Substitutions in an antibody Fv modelled against a streptococcal conjugative transposon membrane protein

The target is a conjugative transposon membrane protein from Streptococcus, possibly a single domain of it, with the sequence: MQLFQQIVTYLGAAGTMIGLFGVWMGWQDFSAGKINENAMQQSKGQTAMIYGGLTAAVSAGIATAIVTQMNALGL

The starting Fv, numbered sequentially along its heavy (H:) and light (L:) chains, is: VH: QVQLKQSGPGLVQPSQSLSITCTVSGFSLSDYPLHWVRQSPGKGLEWLGVIFTSGKTNYNTPFTSRLSINKDNSKSQVFFKMNSLQSNDTAIYYCARTPSPSELGLAYWGQGTLVTVSA VL: DILLTQSPVILSVSPGERVSFSCRASQSVLGILHWYQQRTNGSPRLLIKYASELEDGIPSRFSGSGSGTDFTLSINSVESEDIADYYCQQHVGRPYTFGAGTKLELK

The two are predicted to dock like this:
Amino acid sequence: MQLFQQIVTYLGAAGTMIGLFGVWMGWQDFSAGKINENAMQQSKGQTAMIYGGLTAAVSAGIATAIVTQMNALGL
Amino acid sequence: QVQLKQSGPGLVQPSQSLSITCTVSGFSLSDYPLHWVRQSPGKGLEWLGVIFTSGKTNYNTPFTSRLSINKDNSKSQVFFKMNSLQSNDTAIYYCARTPSPSELGLAYWGQGTLVTVSA
Amino acid sequence: DILLTQSPVILSVSPGERVSFSCRASQSVLGILHWYQQRTNGSPRLLIKYASELEDGIPSRFSGSGSGTDFTLSINSVESEDIADYYCQQHVGRPYTFGAGTKLELK
Repeated sequence: MQLFQQIVTYLGAAGTMIGLFGVWMGWQDFSAGKINENAMQQSKGQTAMIYGGLTAAVSAGIATAIVTQMNALGL
Repeated sequence: QVQLKQSGPGLVQPSQSLSITCTVSGFSLSDYPLHWVRQSPGKGLEWLGVIFTSGKTNYNTPFTSRLSINKDNSKSQVFFKMNSLQSNDTAIYYCARTPSPSELGLAYWGQGTLVTVSA
Repeated sequence: DILLTQSPVILSVSPGERVSFSCRASQSVLGILHWYQQRTNGSPRLLIKYASELEDGIPSRFSGSGSGTDFTLSINSVESEDIADYYCQQHVGRPYTFGAGTKLELK
């Protein structure tokens, strides 16, 4: 059970990092699109930043909920 | 009104046992785990253990051989017993409850029991 | 064991100032970090649960932020009644650990 909690915590952290990398990559596309006056690249960057942020938040929230229940129930 | 009231002796001789009773009101021990925490000048706040609604316990590793936590749901009492006390066990001992059955954190605390282990 | 490092050890401020308390974890605790206030001769009092959720009955001048390993407790306008010790605690993995605390005092 301690190992499962550690795995869930690491997966939540990994999902958060993956989401934040998505935000970072999306900012690169947005910035390049602004420089090159490319509206499609700007839109792609914005979408990536939004979903990267959501990935990070959802990953952290799910991991928190699972770990909370395991600690509350003594699993 | 959630209350946790602690009782037990405050002065303990070395090598003797410590017994503290936490009597709860305003909630049922069948719905909430109860935690024990002590506070000492040397180690600050230190989590000691928990008794879950099922009666299962988990203890902090250094205390597994000498700590026993039990409860009686019908009397609304949790019993803390620790054996073989030494001078570094001098601390204020608290029982504590979570904010809700589904949340973590320690929202309700007993008044504390100062335990002094004389040299 | 997850080590929680609080800084600074002592904060000295004037009433009405904004203060921030830092808590850093040795590994990710997700958002399962709680903040407590302890006045002289009192039991700990839960202020913030899950890094940022204000516990019922706690004044809105208290706030919390952070996730993973870096956490901050803030008081936006310190009052004299806020003079106390402040502790962070992780509730992710046993043994549940506390920081060493930060003492808040008035200049």

All structures and binding outcomes described here come from computation, and none from experiment.

In round 1, H:Phe52Gly/H:Leu104Tyr produces far looser predicted binding than the starting design and is discarded. H:Phe52, in CDR-H2, lies against target Ala72, Leu73 and Gly74, while H:Leu104, in CDR-H3, rests on target Thr68, Asn71 and Ala72. The variant cannot be placed reliably, so its contacts are unknown. Glycine removes a broad nonpolar surface and tyrosine adds a rigid ring near the end of a target helix; either could account for the loss.

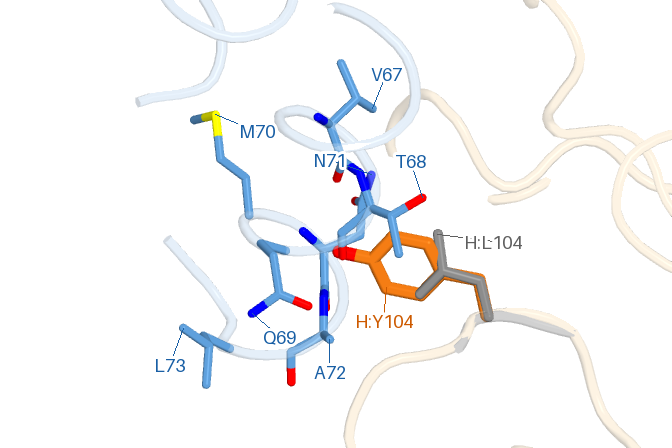
H:Leu104Tyr, overlaid on the earlier design's pose, beside target Val67 to Leu73, with the old side chain gray, the new one orange and target residues blue. Only one of the repeated predictions is pictured each time, with dashes for its possible hydrogen bonds; a bond that most other predictions lack is treated as absent in the text.

In round 2, the binder carrying H:Lys56Gln/L:Tyr96Thr is computed to bind comparably to the starting design, which is retained. Glutamine in CDR-H2 keeps the hydrogen bond that lysine makes to the backbone of target Gly74, suggesting that a neutral donor suffices. Threonine in CDR-L3 gives up the tyrosine's hydrogen bond and packing with target Asn71, and the backbone bond from L:Val92 to that residue also disappears. New packing of L:His91 on target Asn71 and L:Tyr50 on target Thr68 may compensate.

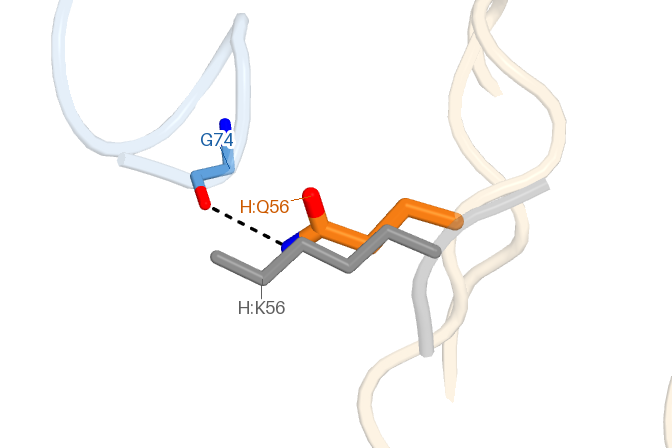
H:Lys56Gln beside target Gly74.

In round 3, with H:Ser102Asp, the predicted association is on par with that of the starting design, and the substitution is not kept. Serine and aspartate alike only graze target Thr68 and Gln69 from CDR-H3. Neither target residue offers a positive charge, so the carboxylate probably has little to gain.

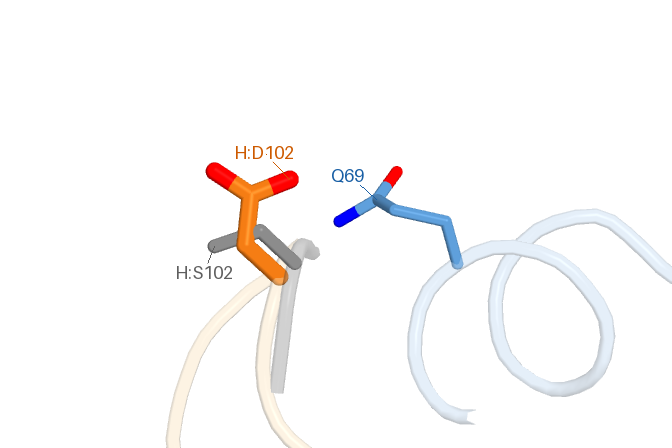
H:Ser102Asp beside target Gln69.

In round 4, L:His91Tyr/L:Val92Asn loosens predicted binding relative to the starting design and is dropped. Both original CDR-L3 residues hydrogen-bond to target Asn71 through their backbones, and the valine also packs on target Val67. No dependable binding geometry emerges for the variant. A larger ring could displace the loop, and asparagine is a poorer partner for a nonpolar side chain, but this round cannot separate the effects.

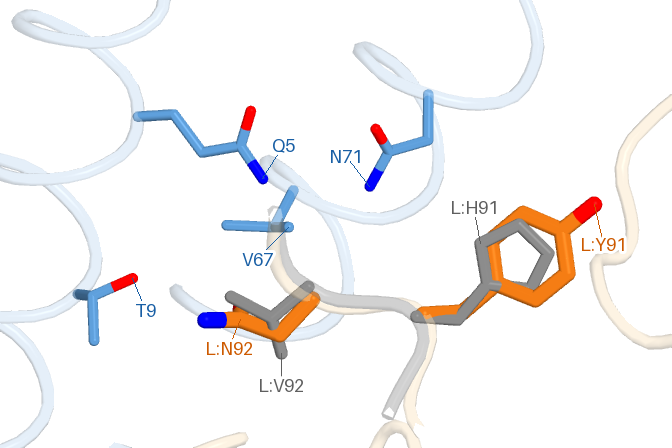
L:His91Tyr/L:Val92Asn with target Gln5, Thr9, Val67 and Asn71.

In round 5, the binder carrying H:Asn58Gln/L:Ile32Gln compares very unfavorably with the starting design in the calculations and is set aside. H:Asn58 merely brushes target Gly74, whereas L:Ile32, in CDR-L1, sits against target Thr64 and Val67. The variant's position on the target is uncertain. Placing a polar amide on that largely nonpolar patch seems the likelier cause, although neither substitution is tested alone.

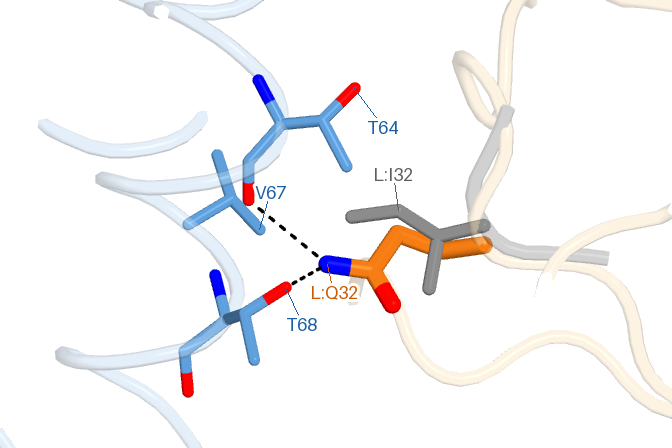
L:Ile32Gln with target Thr64, Val67 and Thr68.

In round 6, for H:Pro33Ala/H:Ser102Asp, the modelled association matches that of the starting design, which again stays. Alanine in CDR-H1 loses the proline's faint contact with target Ala72, and the aspartate remains at the fringe of target Thr68 and Gln69. Since H:Ser102Asp alone makes little difference, the proline also appears dispensable.

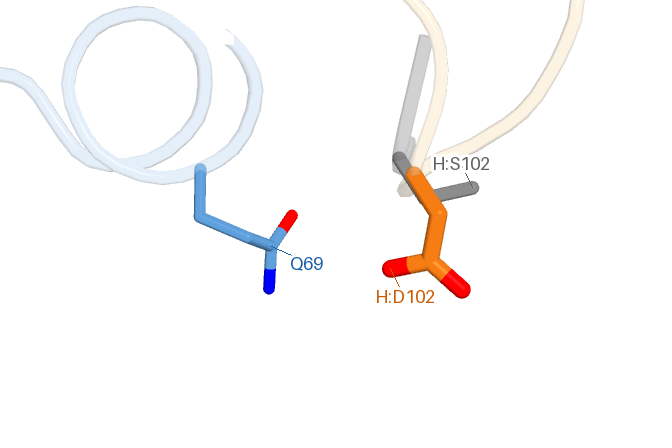
H:Ser102Asp near target Gln69.

In round 7, H:Phe52Trp/L:Arg94Pro gives predicted binding equivalent to that of the starting design and is not adopted. Tryptophan still covers target Leu73 and Gly74 but trades the contact with Ala72 for one with Asn71. Proline in CDR-L3 preserves the hydrogen bond to target Gln2. That bond comes from the binder's backbone, which may explain why so different a side chain is tolerated.

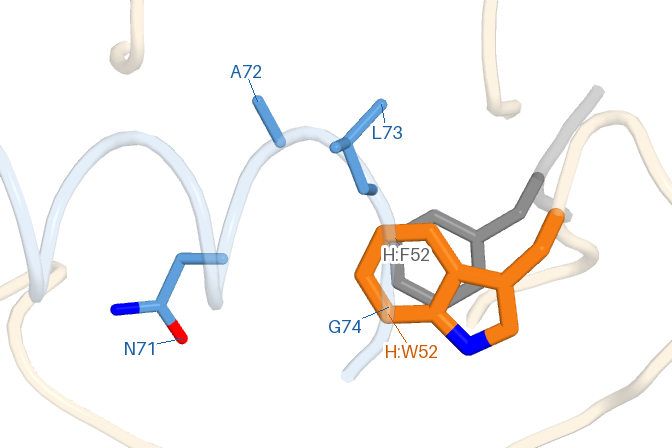
H:Phe52Trp with target Asn71, Ala72, Leu73 and Gly74.

In round 8, the binder carrying H:Leu104Phe/L:Val92Ile is computed to bind much less favorably than the starting design and is rejected. Both substitutions add nonpolar bulk at existing contacts, where the leucine meets target Thr68, Asn71 and Ala72 and the valine meets target Val67 and Asn71. The modelling does not settle on a complex. As in round 1, an aromatic residue at H:104 accompanies a large loss, hinting at limited room, though both rounds include another substitution.

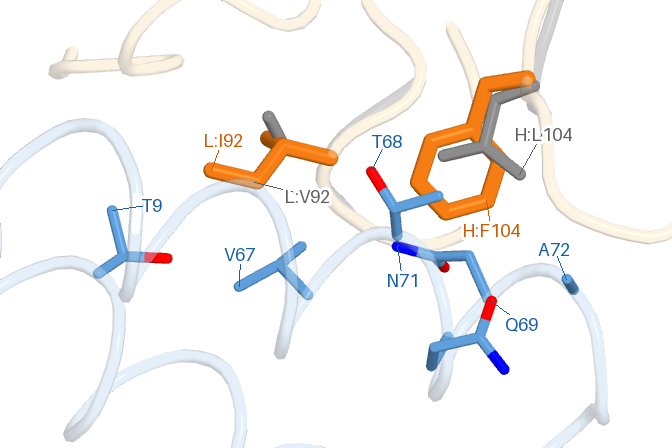
H:Leu104Phe/L:Val92Ile, overlaid on the earlier design's pose, with target Thr9, Val67, Thr68, Gln69, Asn71 and Ala72.

In round 9, with L:His91Tyr alone, the predicted association is disfavored relative to the starting design, which remains in place. The variant has no trustworthy placement, so the fate of the histidine's backbone bond to target Asn71 is unknown. This substitution is enough to cause a loss like that of round 4, perhaps because the larger ring disturbs the loop that presents the bond.

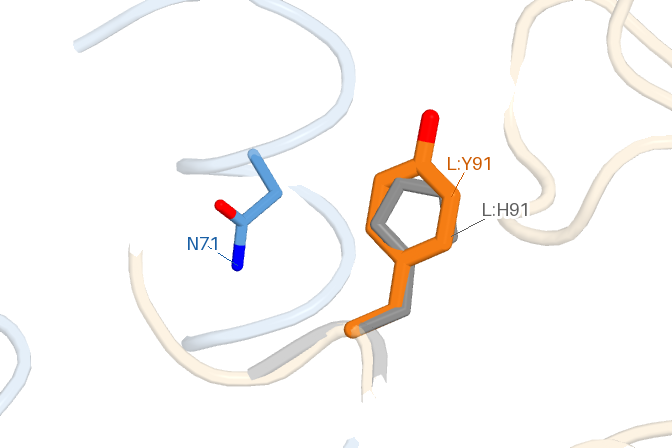
L:His91Tyr beside target Asn71.

In round 10, H:Phe52Trp/L:Ser28Trp produces tighter predicted binding than the starting design, and the variant becomes the best design so far. H:Trp52 contacts target Asn71, Leu73 and Gly74, as in round 7. In CDR-L1, the serine that scarcely reaches target Thr9 gives way to an indole lying on Thr9 and Ala13 of the target's N-terminal helix. Such small side chains plausibly leave a shallow surface for a flat ring. The neutral result of round 7 points toward L:Trp28 as the source of the gain, without isolating it.

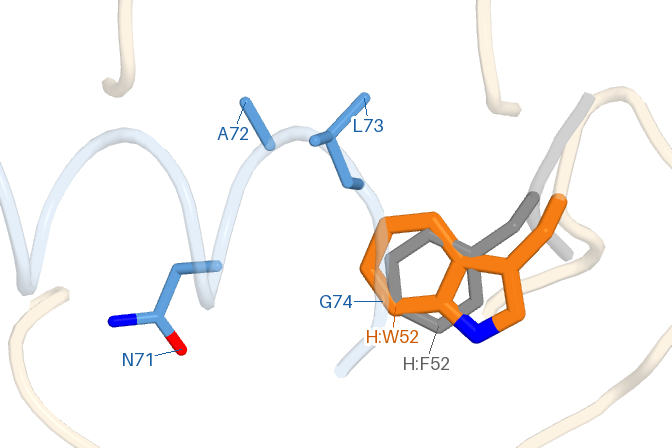
H:Phe52Trp against target Asn71, Ala72, Leu73 and Gly74.

In round 11, the binder carrying L:Leu30Tyr/L:Arg94Met is computed to bind unfavorably compared with the best design so far and is not carried forward. Tyrosine keeps the leucine's packing on target Thr9 and Val67, exchanges Ala63 for Thr64 and adds a hydrogen bond to Thr9. Methionine loses the backbone bond to target Gln2. Elsewhere, H:Ser102 gains a backbone bond to target Gln69, and L:Ile32 and L:Tyr50 pack on target Thr68, but L:Trp28 leaves target Thr9 and Ala13, and H:Trp52 leaves target Asn71. The binder seems to shift, giving up more than it gains.

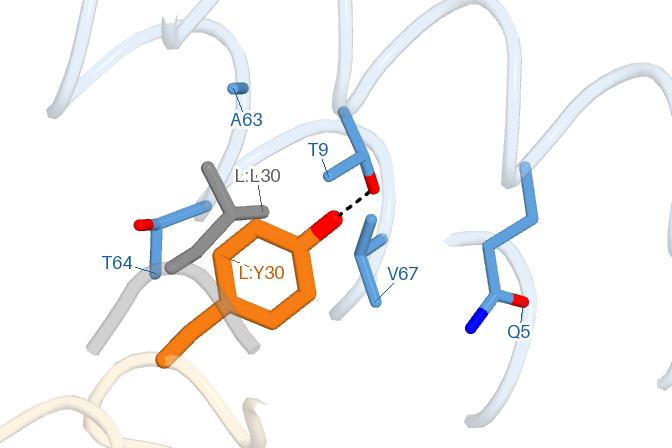
L:Leu30Tyr with target Gln5, Thr9, Ala63, Thr64 and Val67.

In round 12, with L:Gly31Gln, the modelled association is favored over that of the best design so far, and the substitution is kept. Glycine makes only marginal contact with target Thr64, whereas glutamine both packs against it and hydrogen-bonds to it. Threonine presents a methyl and a hydroxyl group, so a side chain with an aliphatic stem and an amide tip is a reasonable match. As the only substitution, it can be credited with the gain.

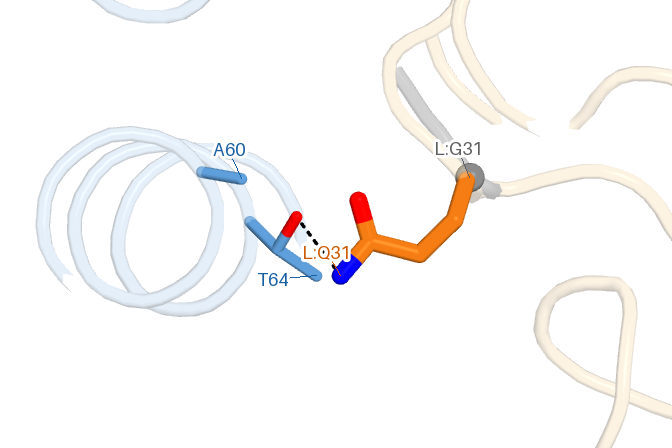
L:Gly31Gln with target Ala60 and Thr64.

In round 13, H:Ser102Ile/L:Leu30Glu results in looser predicted binding than the best design so far and is discarded. Isoleucine, like serine and aspartate before it, hardly engages target Thr68 and Gln69. Glutamate still meets target Thr9 and Ala63 but loses the leucine's contact with Val67, while L:Arg94 gains packing on target Gln2. A charge on this uncharged surface between the target helices is the more plausible liability, though the pairing leaves that unproven.

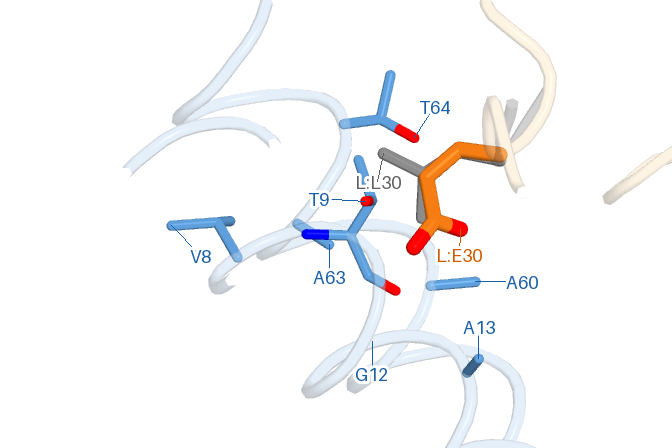
L:Leu30Glu with target Thr9, Gly12, Ala13, Ala63 and Thr64.

In round 14, the binder carrying L:His91Gln is computed to bind about as well as the best design so far, which keeps its histidine. The backbone bond to target Asn71 persists, and L:Arg94 gains a hydrogen bond to the backbone of target Leu75 with no clear benefit. Together with round 9, this suggests that L:91 accepts a medium-sized polar side chain more readily than a bulky ring.

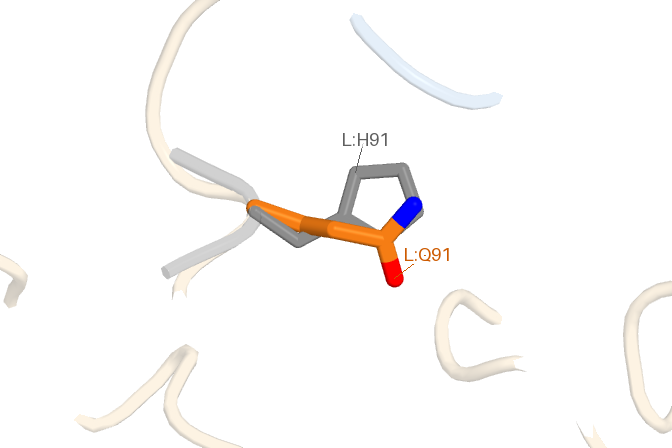
L:His91Gln, with no target residue near enough to be drawn.

In round 15, for H:Asn58Ala/L:Gly93Met, the predicted association is favored over that of the best design so far, and both substitutions are carried forward. Neither asparagine nor alanine at H:58 holds a steady target contact in this design. In CDR-L3, a glycine that only skims target Gln5 and Asn71 becomes a methionine lying along target Gln2 and Gln6, whose aliphatic portions may suit a flexible nonpolar chain. L:Leu30 also gains packing on target Gly12 and L:Arg94 on target Gln2, while H:Trp52 replaces its packing on target Asn71 with a hydrogen bond to that residue's backbone. The contacts point to the methionine, but a contribution from the alanine cannot be excluded.

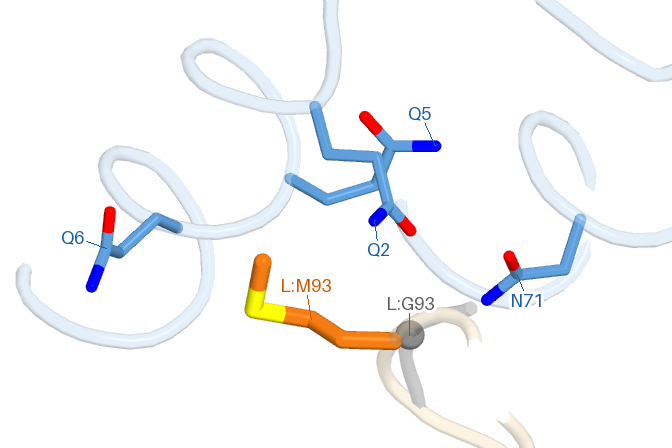
L:Gly93Met with target Gln2, Gln5, Gln6 and Asn71.

In round 16, L:Met93Ala/L:Arg94Tyr weakens predicted binding relative to the best design so far and is not retained. Alanine gives up the packing on target Gln2 and Gln6, keeping only glancing contact with Gln2, Gln5 and Asn71. Tyrosine reproduces the arginine's backbone bond and packing with target Gln2. The loss therefore probably reflects the shorter side chain at L:93, consistent with round 15.

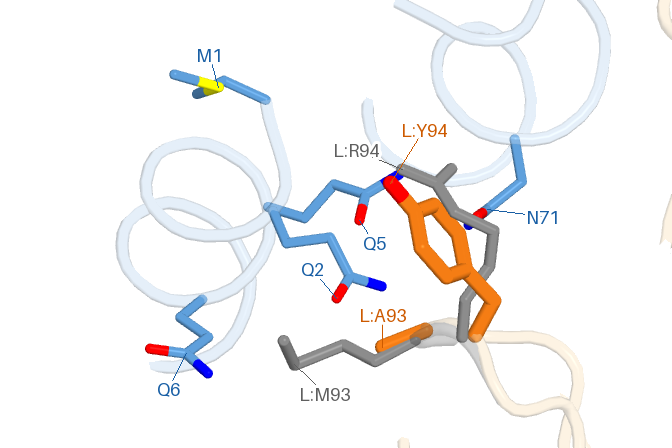
L:Met93Ala/L:Arg94Tyr with target Met1, Gln2, Gln5, Gln6 and Asn71.

The best design overall is that of round 15, carrying H:Phe52Trp/H:Asn58Ala/L:Ser28Trp/L:Gly31Gln/L:Gly93Met. It is predicted to bind far better than the starting design, and its interface is modelled with moderate confidence. Its sequence is: VH: QVQLKQSGPGLVQPSQSLSITCTVSGFSLSDYPLHWVRQSPGKGLEWLGVIWTSGKTAYNTPFTSRLSINKDNSKSQVFFKMNSLQSNDTAIYYCARTPSPSELGLAYWGQGTLVTVSA VL: DILLTQSPVILSVSPGERVSFSCRASQWVLQILHWYQQRTNGSPRLLIKYASELEDGIPSRFSGSGSGTDFTLSINSVESEDIADYYCQQHVMRPYTFGAGTKLELK

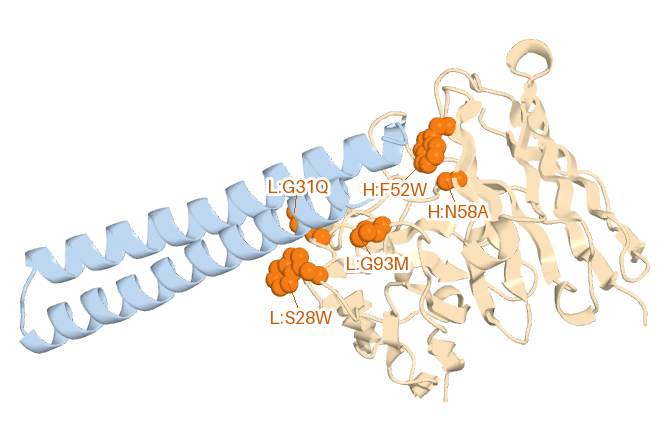
The final complex, with the target pale blue, the binder pale orange and side chains that differ from the start as orange spheres.

The predictions favor a binder that spans the target's N- and C-terminal helices with mostly uncharged side chains. The core is aliphatic: L:Leu30 on target Thr9, Gly12, Ala63 and Val67, L:Ile32 on target Thr64 and Val67, and H:Leu104 on target Thr68, Asn71 and Ala72. Target Asn71 is the polar hub, bonded by the backbones of L:His91 and L:Val92 and by L:Tyr96 and H:Trp52. An aromatic ring at H:52 covers target Leu73 and Gly74, a donor at H:56 meets the Gly74 backbone, and L:Tyr50 bonds to target Thr68.

Predicted gains accompany longer side chains at light-chain positions that initially only skim the target: tryptophan at L:28, finally lying on target Thr9, Ala13 and Met17, glutamine at L:31 on target Thr64, and methionine at L:93 on target Gln2 and Gln6. Of these, only the glutamine is tested alone. The predictions argue most directly against tyrosine at L:91. On the weaker evidence of paired substitutions, they also disfavor aromatic residues at H:104, glycine at H:52, tyrosine or glutamate at L:30, glutamine at L:32 and a short side chain at L:93.